How can a small protein cover an exposed patch of aromatic and aliphatic side chains while accommodating the polar and charged groups around it? That is the problem posed by this site on an AraC-type DNA-binding protein from Peptoniphilaceae. The binder is a helical minibinder of 69 residues. All structures and binding effects described here are predicted by computation, not measured.

Target sequence: MLNQIALAEQLSPSTVKEAINIYSTNIKNTNYNVNSIKKYLNTLNIFLYTYFLLKYNRDLENLAHKNDKIISNENNLQNLIHFGEKLIKEYSNNLEITLEKNDHLIIKNALDIINVTFNKKITLTEIADKLHISKNYLCCLFKKETGYRFCEYINILRVNRAKLLIIQSRKNFDYIAYDCGFSSQSHFSTTFKKYTGTTPNQFKININNTKKSP

Starting binder: GYSEAATEVLDLAIRASASDDPEVQRLLGEILRDGRRAARRPPGERERAVREVVRKYRDRLDRALRRAR

Backbone model:
């Protein structure tokens, strides 16, 4: 009866099929008649409404009221069972809207962490742990919002810092590689060329030739 | 904090929903109604109100579940 919170935890659009599978299993454990299915759906509707209020401060009273009227007025067993799937999808759509508002805050906080730590060892797992979300969710959100995978984004930031140090300092490339968070000068040179089109040394030469221009 | 208290209310509802006993089902309805009422309180009052729902129902649910065995 039984796994209502397990169902609610599967309401994202990517997992709503699992929520419907939980629903299908739960209704088989009823007396499987109009009255028992109405009772189950009324309880599910009120539970999900309460869940959104408590967990997300989202008041879905109008949705809950609409669903209550439909359940009360339907007397065909198969139509009720089908409506149960529709009800779950309706709450799933409202969770998607709720999570999209939170997604911008999550990625902003992730980028704030990255911008101060990119020159050190940092993993997507550590960031996800700090933000209290799964690694897989952060990975997908990061690619969606920035257009880059995490490692690509880190390397872009490291290369941009390296460009600045080449322009502003007389430090050797071993120092610059270490200061930007690269594991070796070889890795630095390869990554730098991948993202800029030139080696660090060639980039330095090009900067010096620009200074000769009137 | 509030998030922990909210989770405790939902956990009470899940435990109640596992029983077909009429008294447990009546408690389920009350827990959910009082949980919604608590969640609608003004900011600053919500955590206290939600903790009160947990306090009001935890022992009553535990006893009702034992009797329903």
């Amino acid at each position: 009866m039984l796994n209502q919170i397990a169902l609610a935890e599967q309401l994202s659009p990517s997992t709503v099929k699992e929520a419907i599978n939980i629903y299908s299993t739960n209704i088989k454990n009823t007396n499987y008649n109009v009255n028992s299915i109405k009772k189950y759906l009324n309880t599910l509707n009120i539970f999900l409404y309460t869940y959104f209020l408590l967990k997300y401060n989202r008041d879905l009273e109008n949705l809950a009221h609409k669903n209550d009227k439909i359940i009360s007025n339907e007397n065909n067993l198969q139509n009720l069972i089908h409506f149960g799937e529709k009800l779950i999808k309706e709450y799933s759509n409202n969770l998607e809207i709720t999570l999209e508002k939170n997604d911008h805050l999550i990625i902003k906080n992730a980028l704030d962490i990255i911008n101060v730590t990119f020159n050190k060892k940092i993993t997507l797992t550590e960031i996800a742990d700090k933000l209290h979300i799964s690694k897989n969710y952060l990975c997908c959100l990061f690619k969606k919002e920035t257009g880059y995978r995490f490692c690509e984004y880190i390397n872009i930031l490291r290369v941009n810092r390296a460009k600045l140090l080449i322009i502003q300092s007389r430090k050797n490339f071993d120092y610059i590689a270490y200061d930007c968070g690269f594991s070796s000068q070889s890795h630095f040179s390869t990554t730098f060329k991948k993202y800029t089109g030139t080696t660090p040394n060639q980039f330095k030469i090009n900067i010096n030739n620009t200074k000769k221009s009137p | 904090g509030y998030s922990e208290a909210a989770t405790e209310v939902l956990d009470l509802a899940i435990r109640a929903s596992a029983s077909d006993d009429p008294e447990v089902q009546r408690l389920l309805g009350e827990i959910l109604r009082d949980g919604r009422r608590a969640a609608r309180r003004p900011p600053g009052e919500r955590e206290r109100a939600v903790r009160e729902v947990v306090r009001k129902y935890r022992d009553r649910l535990d006893r009702a579940l034992r009797r329903a065995r």

Each variant carries replacements in the binder and is compared with the parent sequence, meaning the best design so far.

## Variant 1: L10->V + I14->L

Is weaker binding expected with L10->V + I14->L in helix 1?

Result: Yes, weaker binding is predicted, and the parent sequence stays. Binder position 10 trades target Y51 for T50, while position 14 leaves target I5 for M1 and F47. The binder shifts, and its L32 loses target F47 as its R36 loses T50. Neither replacement can be blamed alone.

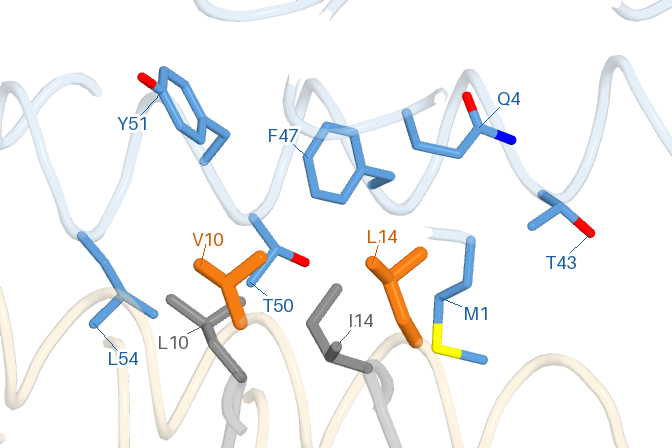
L10->V + I14->L near target M1, F47, T50, Y51 and L54, with old side chains gray, new ones orange and target residues blue. These views use one predicted model apiece and draw its polar contacts as dashes; only those that persist from model to model count as bonds in the text.

## Variant 2: A39->L

Should you expect A39->L in helix 2 to leave binding intact, or change it?

Result: Expect a large change for the worse, so A39 stays. This alanine rests against target L53, and with leucine the binder cannot be placed reliably. The helix probably lies too close to the target here to admit leucine's bulk.

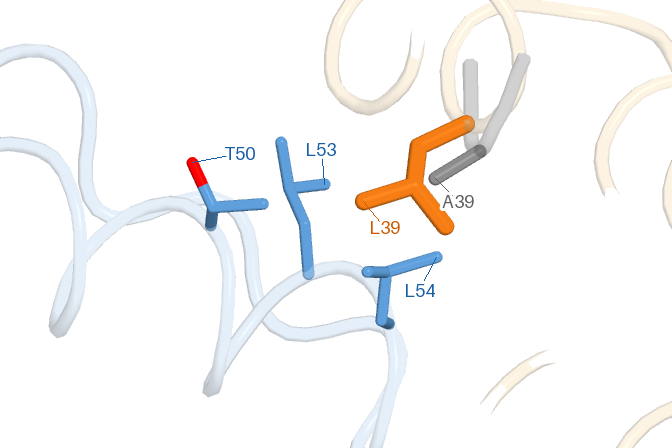
A39->L, overlaid on the parent's pose, beside target T50, L53 and L54.

## Variant 3: A13->F + S17->V

Would you expect A13->F + S17->V in helix 1 to destabilise the complex?

Result: Yes, the complex is predicted to be less stable, and the pair is dropped. Binder F13 adds target I46 to alanine's contact with F47, and V17 reaches target T43, whereas serine only grazes the target's N-terminus. Binder D20 also gains a salt bridge to target K39. However, the binder moves, separating its L32 from target F47 and its R36 from T50, losses that may outweigh the gains.

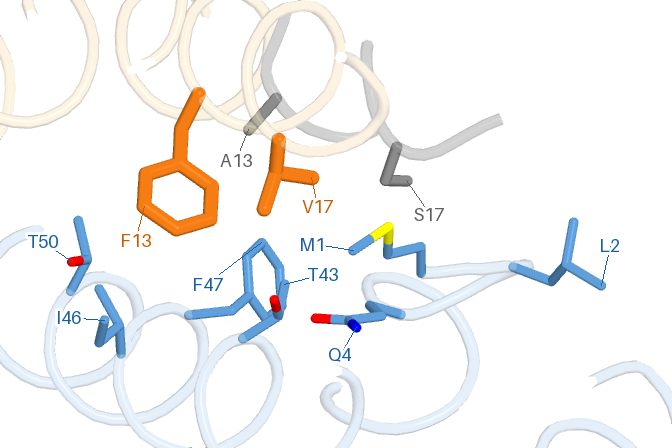
A13->F + S17->V with target T43, I46, F47 and T50.

## Variant 4: L32->P

After L32->P in helix 2, does predicted binding go down?

Result: Yes, predicted binding falls sharply, and L32 stays. Leucine lies across target I46, F47 and T50, while proline reaches only T50. Proline also lacks the amide hydrogen that a helix uses for backbone hydrogen bonding, so distortion may compound the lost hydrophobic packing.

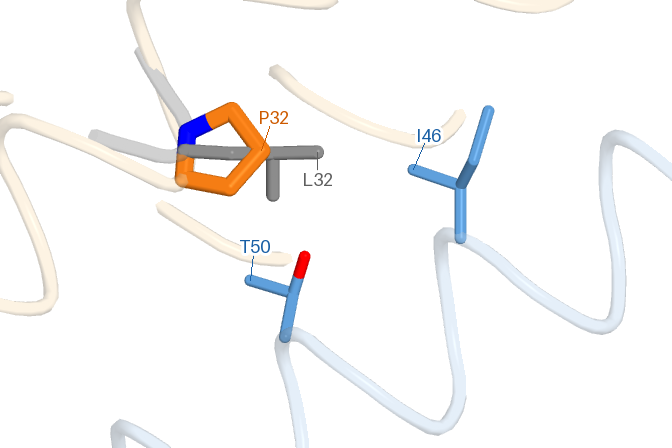
L32->P near target I46 and T50, with the parent overlaid on the new pose.

## Variant 5: Y2->E + L10->K

Is Y2->E + L10->K expected to bind less well than the parent sequence?

Result: Yes, far weaker binding is predicted, and neither replacement is kept. In the parent's helix 1, Y2 hydrogen-bonds to the backbone of target L54, and L10 sits among target F47, Y51 and L54. The variant has no dependable bound arrangement. Burying lysine's charge in that nonpolar patch is a plausible cause, though E2 may contribute.

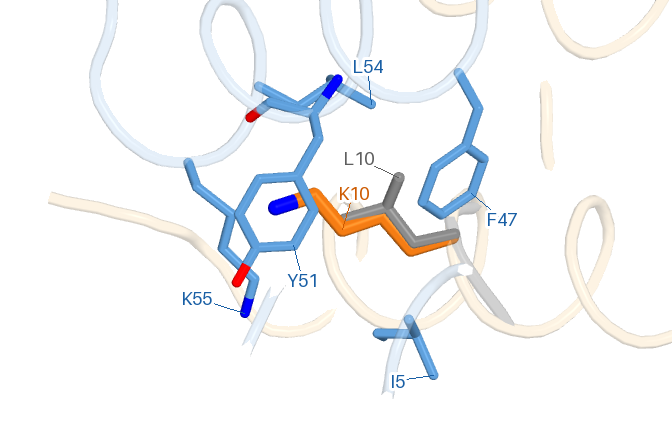
L10->K, overlaid on the parent's pose, among target I5, F47, Y51, L54 and K55.

## Variant 6: T7->D

Should you expect T7->D in helix 1 to alter binding?

Result: Yes, predicted binding changes for the better, and D7 enters the parent sequence. Threonine has no consistent partner on the target, whereas aspartate forms a salt bridge with target K55. The gain seems to come from engaging a lysine at the rim of the hydrophobic patch.

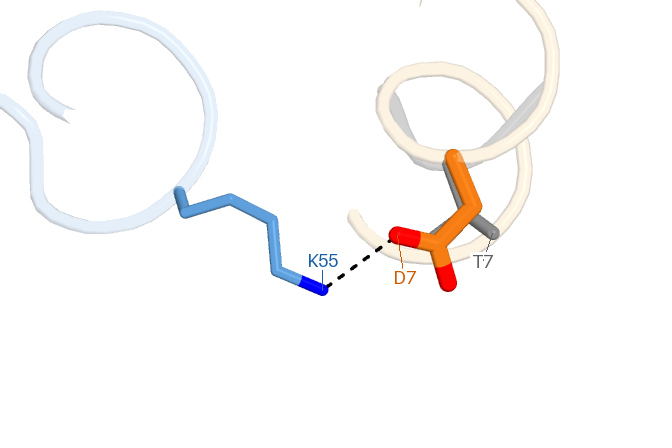
T7->D beside target K55.

## Variant 7: R36->V

Would you expect R36->V in helix 2 to make the complex less stable?

Result: Yes, destabilisation is predicted, so R36 stays. Arginine stretches along target Y49, T50 and L53 and hydrogen-bonds to T50. Valine, short and nonpolar, loses L53 and that bond. As the binder repositions, its Y2 leaves target L54 for D129 and H132, its D7 loses K55, and its L10 loses F47. Arginine's reach and polar tip may therefore help align the whole interface.

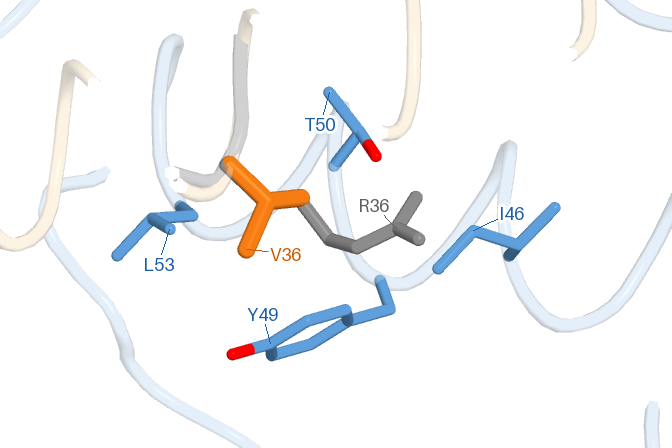
R36->V near target I46, Y49, T50 and L53, with the parent overlaid on the new pose.

## Variant 8: D20->E + G35->F

Does predicted binding drop after D20->E + G35->F?

Result: Yes, predicted binding drops steeply, and the parent sequence is unchanged. Binder D20, in a loop, pairs with target K39, while G35 in helix 2 just brushes target L54. No trustworthy placement emerges for the variant. Glutamate preserves the charge, so crowding by the new ring seems the likelier cause, but the two are not tested separately.

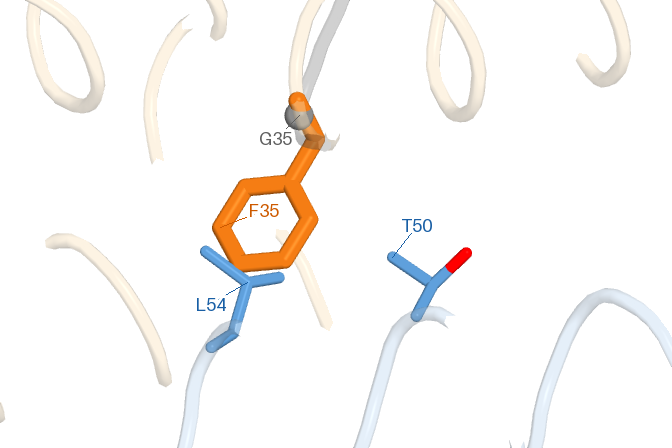
G35->F, overlaid on the parent's pose, beside target T50 and L54.

## Variant 9: I14->N + A18->Q

Is poorer binding expected from I14->N + A18->Q in helix 1?

Result: No, much better binding is predicted, and both join the parent sequence. Binder I14 lies against target Q4, I5 and F47. Asparagine keeps touching I5 and hydrogen-bonds to target N3 and the backbone of Q4 and I5. Binder Q18 bonds to the backbone of target L2, where alanine hardly reaches M1. Side-chain amides both donate and accept hydrogen bonds, which probably suits the accessible backbone of this N-terminal segment. The credit belongs to the pair.

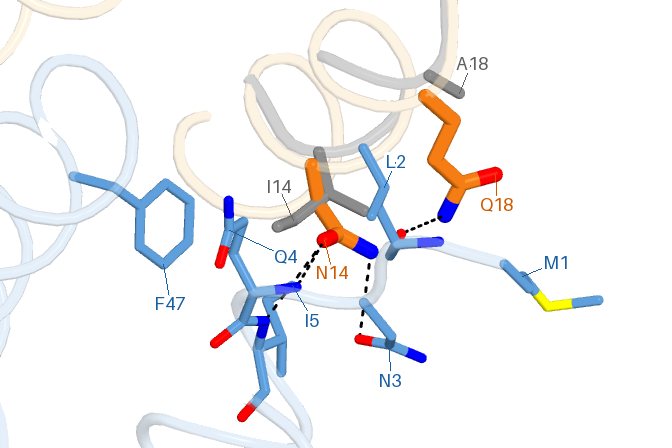
I14->N + A18->Q with target M1, L2, N3, Q4, I5 and F47.

## Variant 10: D11->G

Should you expect D11->G in helix 1 to preserve binding, or change it?

Result: Expect binding to remain about the same, and D11 stays. Both aspartate and glycine only skim target I5, so removing the side chain apparently takes little from the interface.

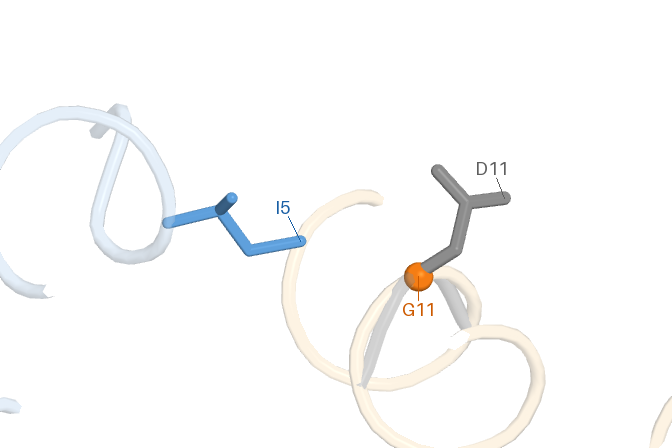
D11->G near target I5, with the parent overlaid on the new pose.

## Variant 11: L10->A

Would you expect L10->A to destabilise the complex?

Result: No, predicted stability is similar, and L10 stays. Leucine contacts target F47, Y51, L54 and K55. Alanine touches I5 and Y51, and binder S3 gains a contact with target S134. A large side chain thus seems dispensable in this parent, which cautions against blaming variant 1 simply on lost bulk at position 10.

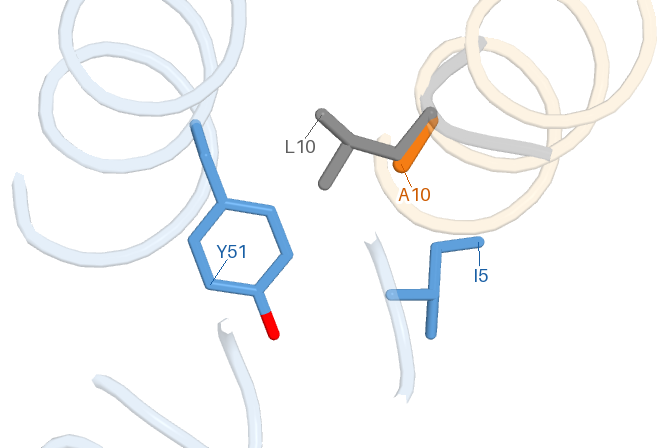
L10->A near target I5 and Y51, with the parent overlaid on the new pose.

## Variant 12: R37->A

After R37->A in helix 2, does predicted binding decline?

Result: No, predicted binding stays level, and R37 remains. Unlike its neighbour R36, this binder position makes no lasting contact with the target, as either arginine or alanine, which likely explains the tolerance.

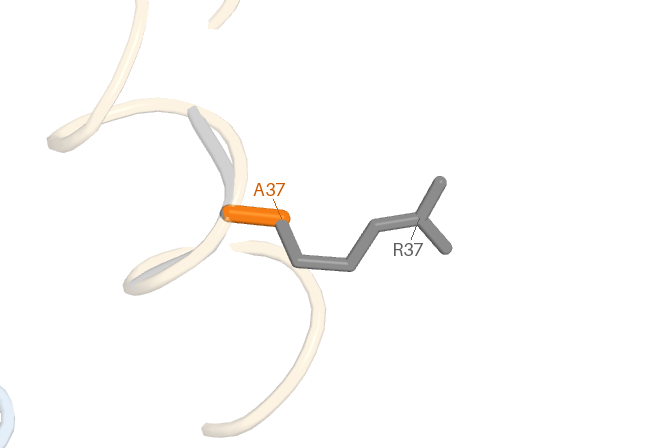
R37->A, with the parent overlaid on the new pose and no target residue close enough to draw.

## Variant 13: Y2->F

Is weaker binding expected from Y2->F in helix 1?

Result: No, comparable binding is predicted, and Y2 stays. Tyrosine's hydrogen bond to the backbone of target L54 disappears, as does the contact between binder V50 and target L54. The phenylalanine ring settles against target I133 and S134, which may compensate.

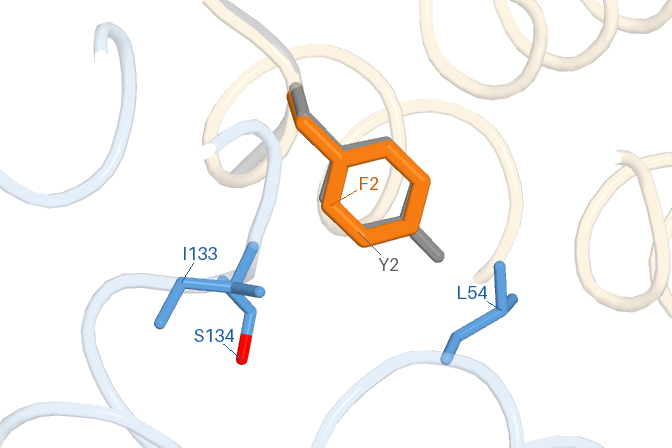
Y2->F near target L54, I133 and S134, with the parent overlaid on the new pose.

## Variant 14: D11->E

Should you expect D11->E to leave binding intact, or change it?

Result: Expect it to stay essentially intact, and the parent sequence is retained. Glutamate carries the same charge on a longer side chain, yet scarcely meets target I5, just like aspartate. Together with the glycine variant, this suggests that binder position 11 is peripheral.

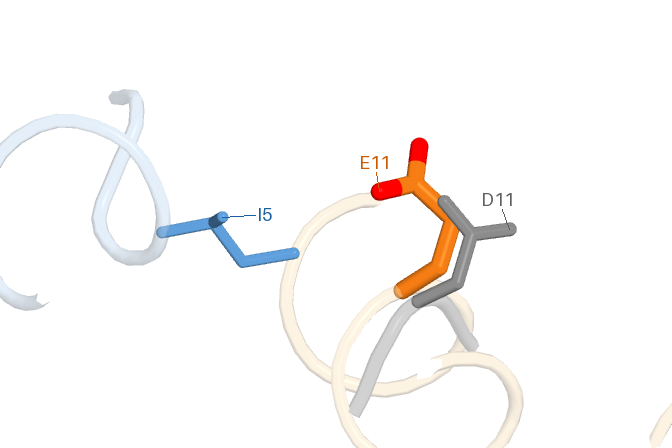
D11->E beside target I5.

## Variant 15: L32->V

Would you expect a less stable complex with L32->V?

Result: Yes, lower stability is predicted, so L32 stays. Valine gives up target I46, F47 and T50 and touches Y49 instead. Contacts rearrange elsewhere: binder R36 gains a salt bridge with target D59, for example, but binder A6 loses target L54 and N14 loses its bond to the I5 backbone. Like proline, valine appears too short to reach I46 and F47.

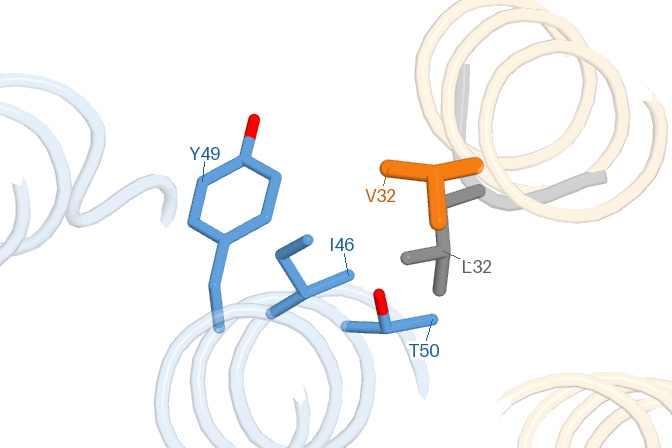
L32->V near target I46, Y49 and T50, with the parent overlaid on the new pose.

## Variant 16: D7->N

Does predicted binding go down after D7->N?

Result: No, predicted binding holds roughly steady, and D7 stays. The salt bridge to target K55 becomes a hydrogen bond, and binder Q25 loses touch with target K39. An oxygen placed to meet K55 may matter more than a full charge, and the original threonine presumably lacks that reach.

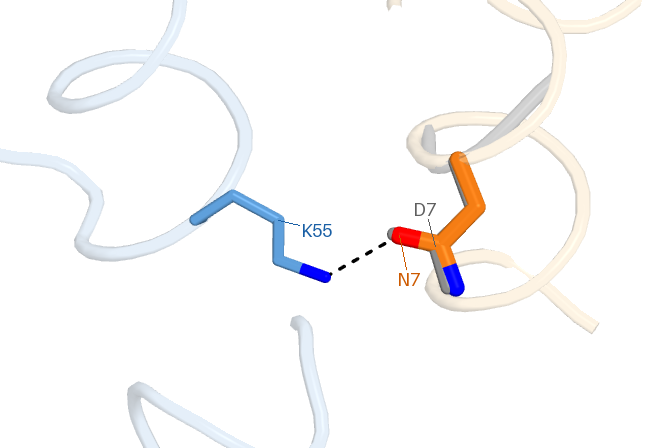
D7->N beside target K55, with the parent overlaid on the new pose.

## Variant 17: N14->D + R69->Q

Is N14->D + R69->Q expected to bind less well than the parent sequence?

Result: No, similar binding is predicted, and the pair is not adopted. Binder D14 nestles against target N3, Q4 and I5 and keeps the hydrogen bond to the Q4 backbone, though not those to N3 and I5. Position 69, at the binder's C-terminus, has no regular target partner either way. Asparagine's full set of bonds therefore seems unnecessary.

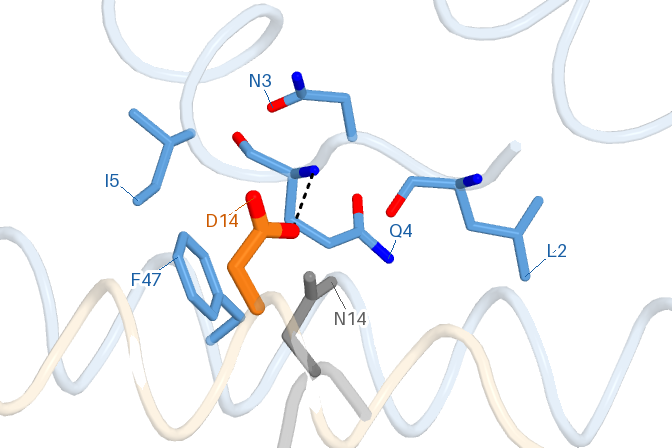
N14->D with target L2, N3, Q4, I5 and F47.

## What the predictions favor

The best design overall is variant 9, which carries T7->D + I14->N + A18->Q and is predicted to bind far better than the start, with a confidently modelled interface.

Final binder: GYSEAADEVLDLANRASQSDDPEVQRLLGEILRDGRRAARRPPGERERAVREVVRKYRDRLDRALRRAR

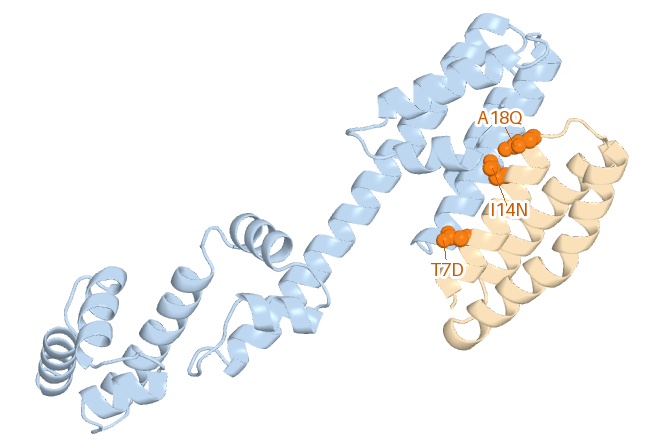
The whole final complex, with the target pale blue, the binder pale orange and the side chains that differ from the start as orange spheres.

The predictions favor a closely fitted nonpolar centre with polar partners around it. In binder helix 2, they favor leucine at 32 to span target I46, F47 and T50, arginine at 36 to lie along Y49 and L53 and bond to T50, and a small residue at 39. Binder A6, V9, A13 and V50 also cover target L54 or F47, and binder R40 pairs with target D59, although none is tested alone.

At the rim, they favor aspartate or asparagine at binder position 7 for target K55, and asparagine or aspartate at 14, together with glutamine at 18, for the target's N-terminal backbone. Binder positions 11, 37 and 69 tolerate the replacements tried, position 2 accepts phenylalanine, and position 10 accepts alanine.

The predictions argue against proline or valine at 32, valine at 36 and leucine at 39. With less certainty, because the evidence comes from paired replacements, they also discourage lysine at 10 and large rings at 13 or 35. Added hydrophobic bulk brings no predicted gain in these variants, while well-placed polar groups at the rim do.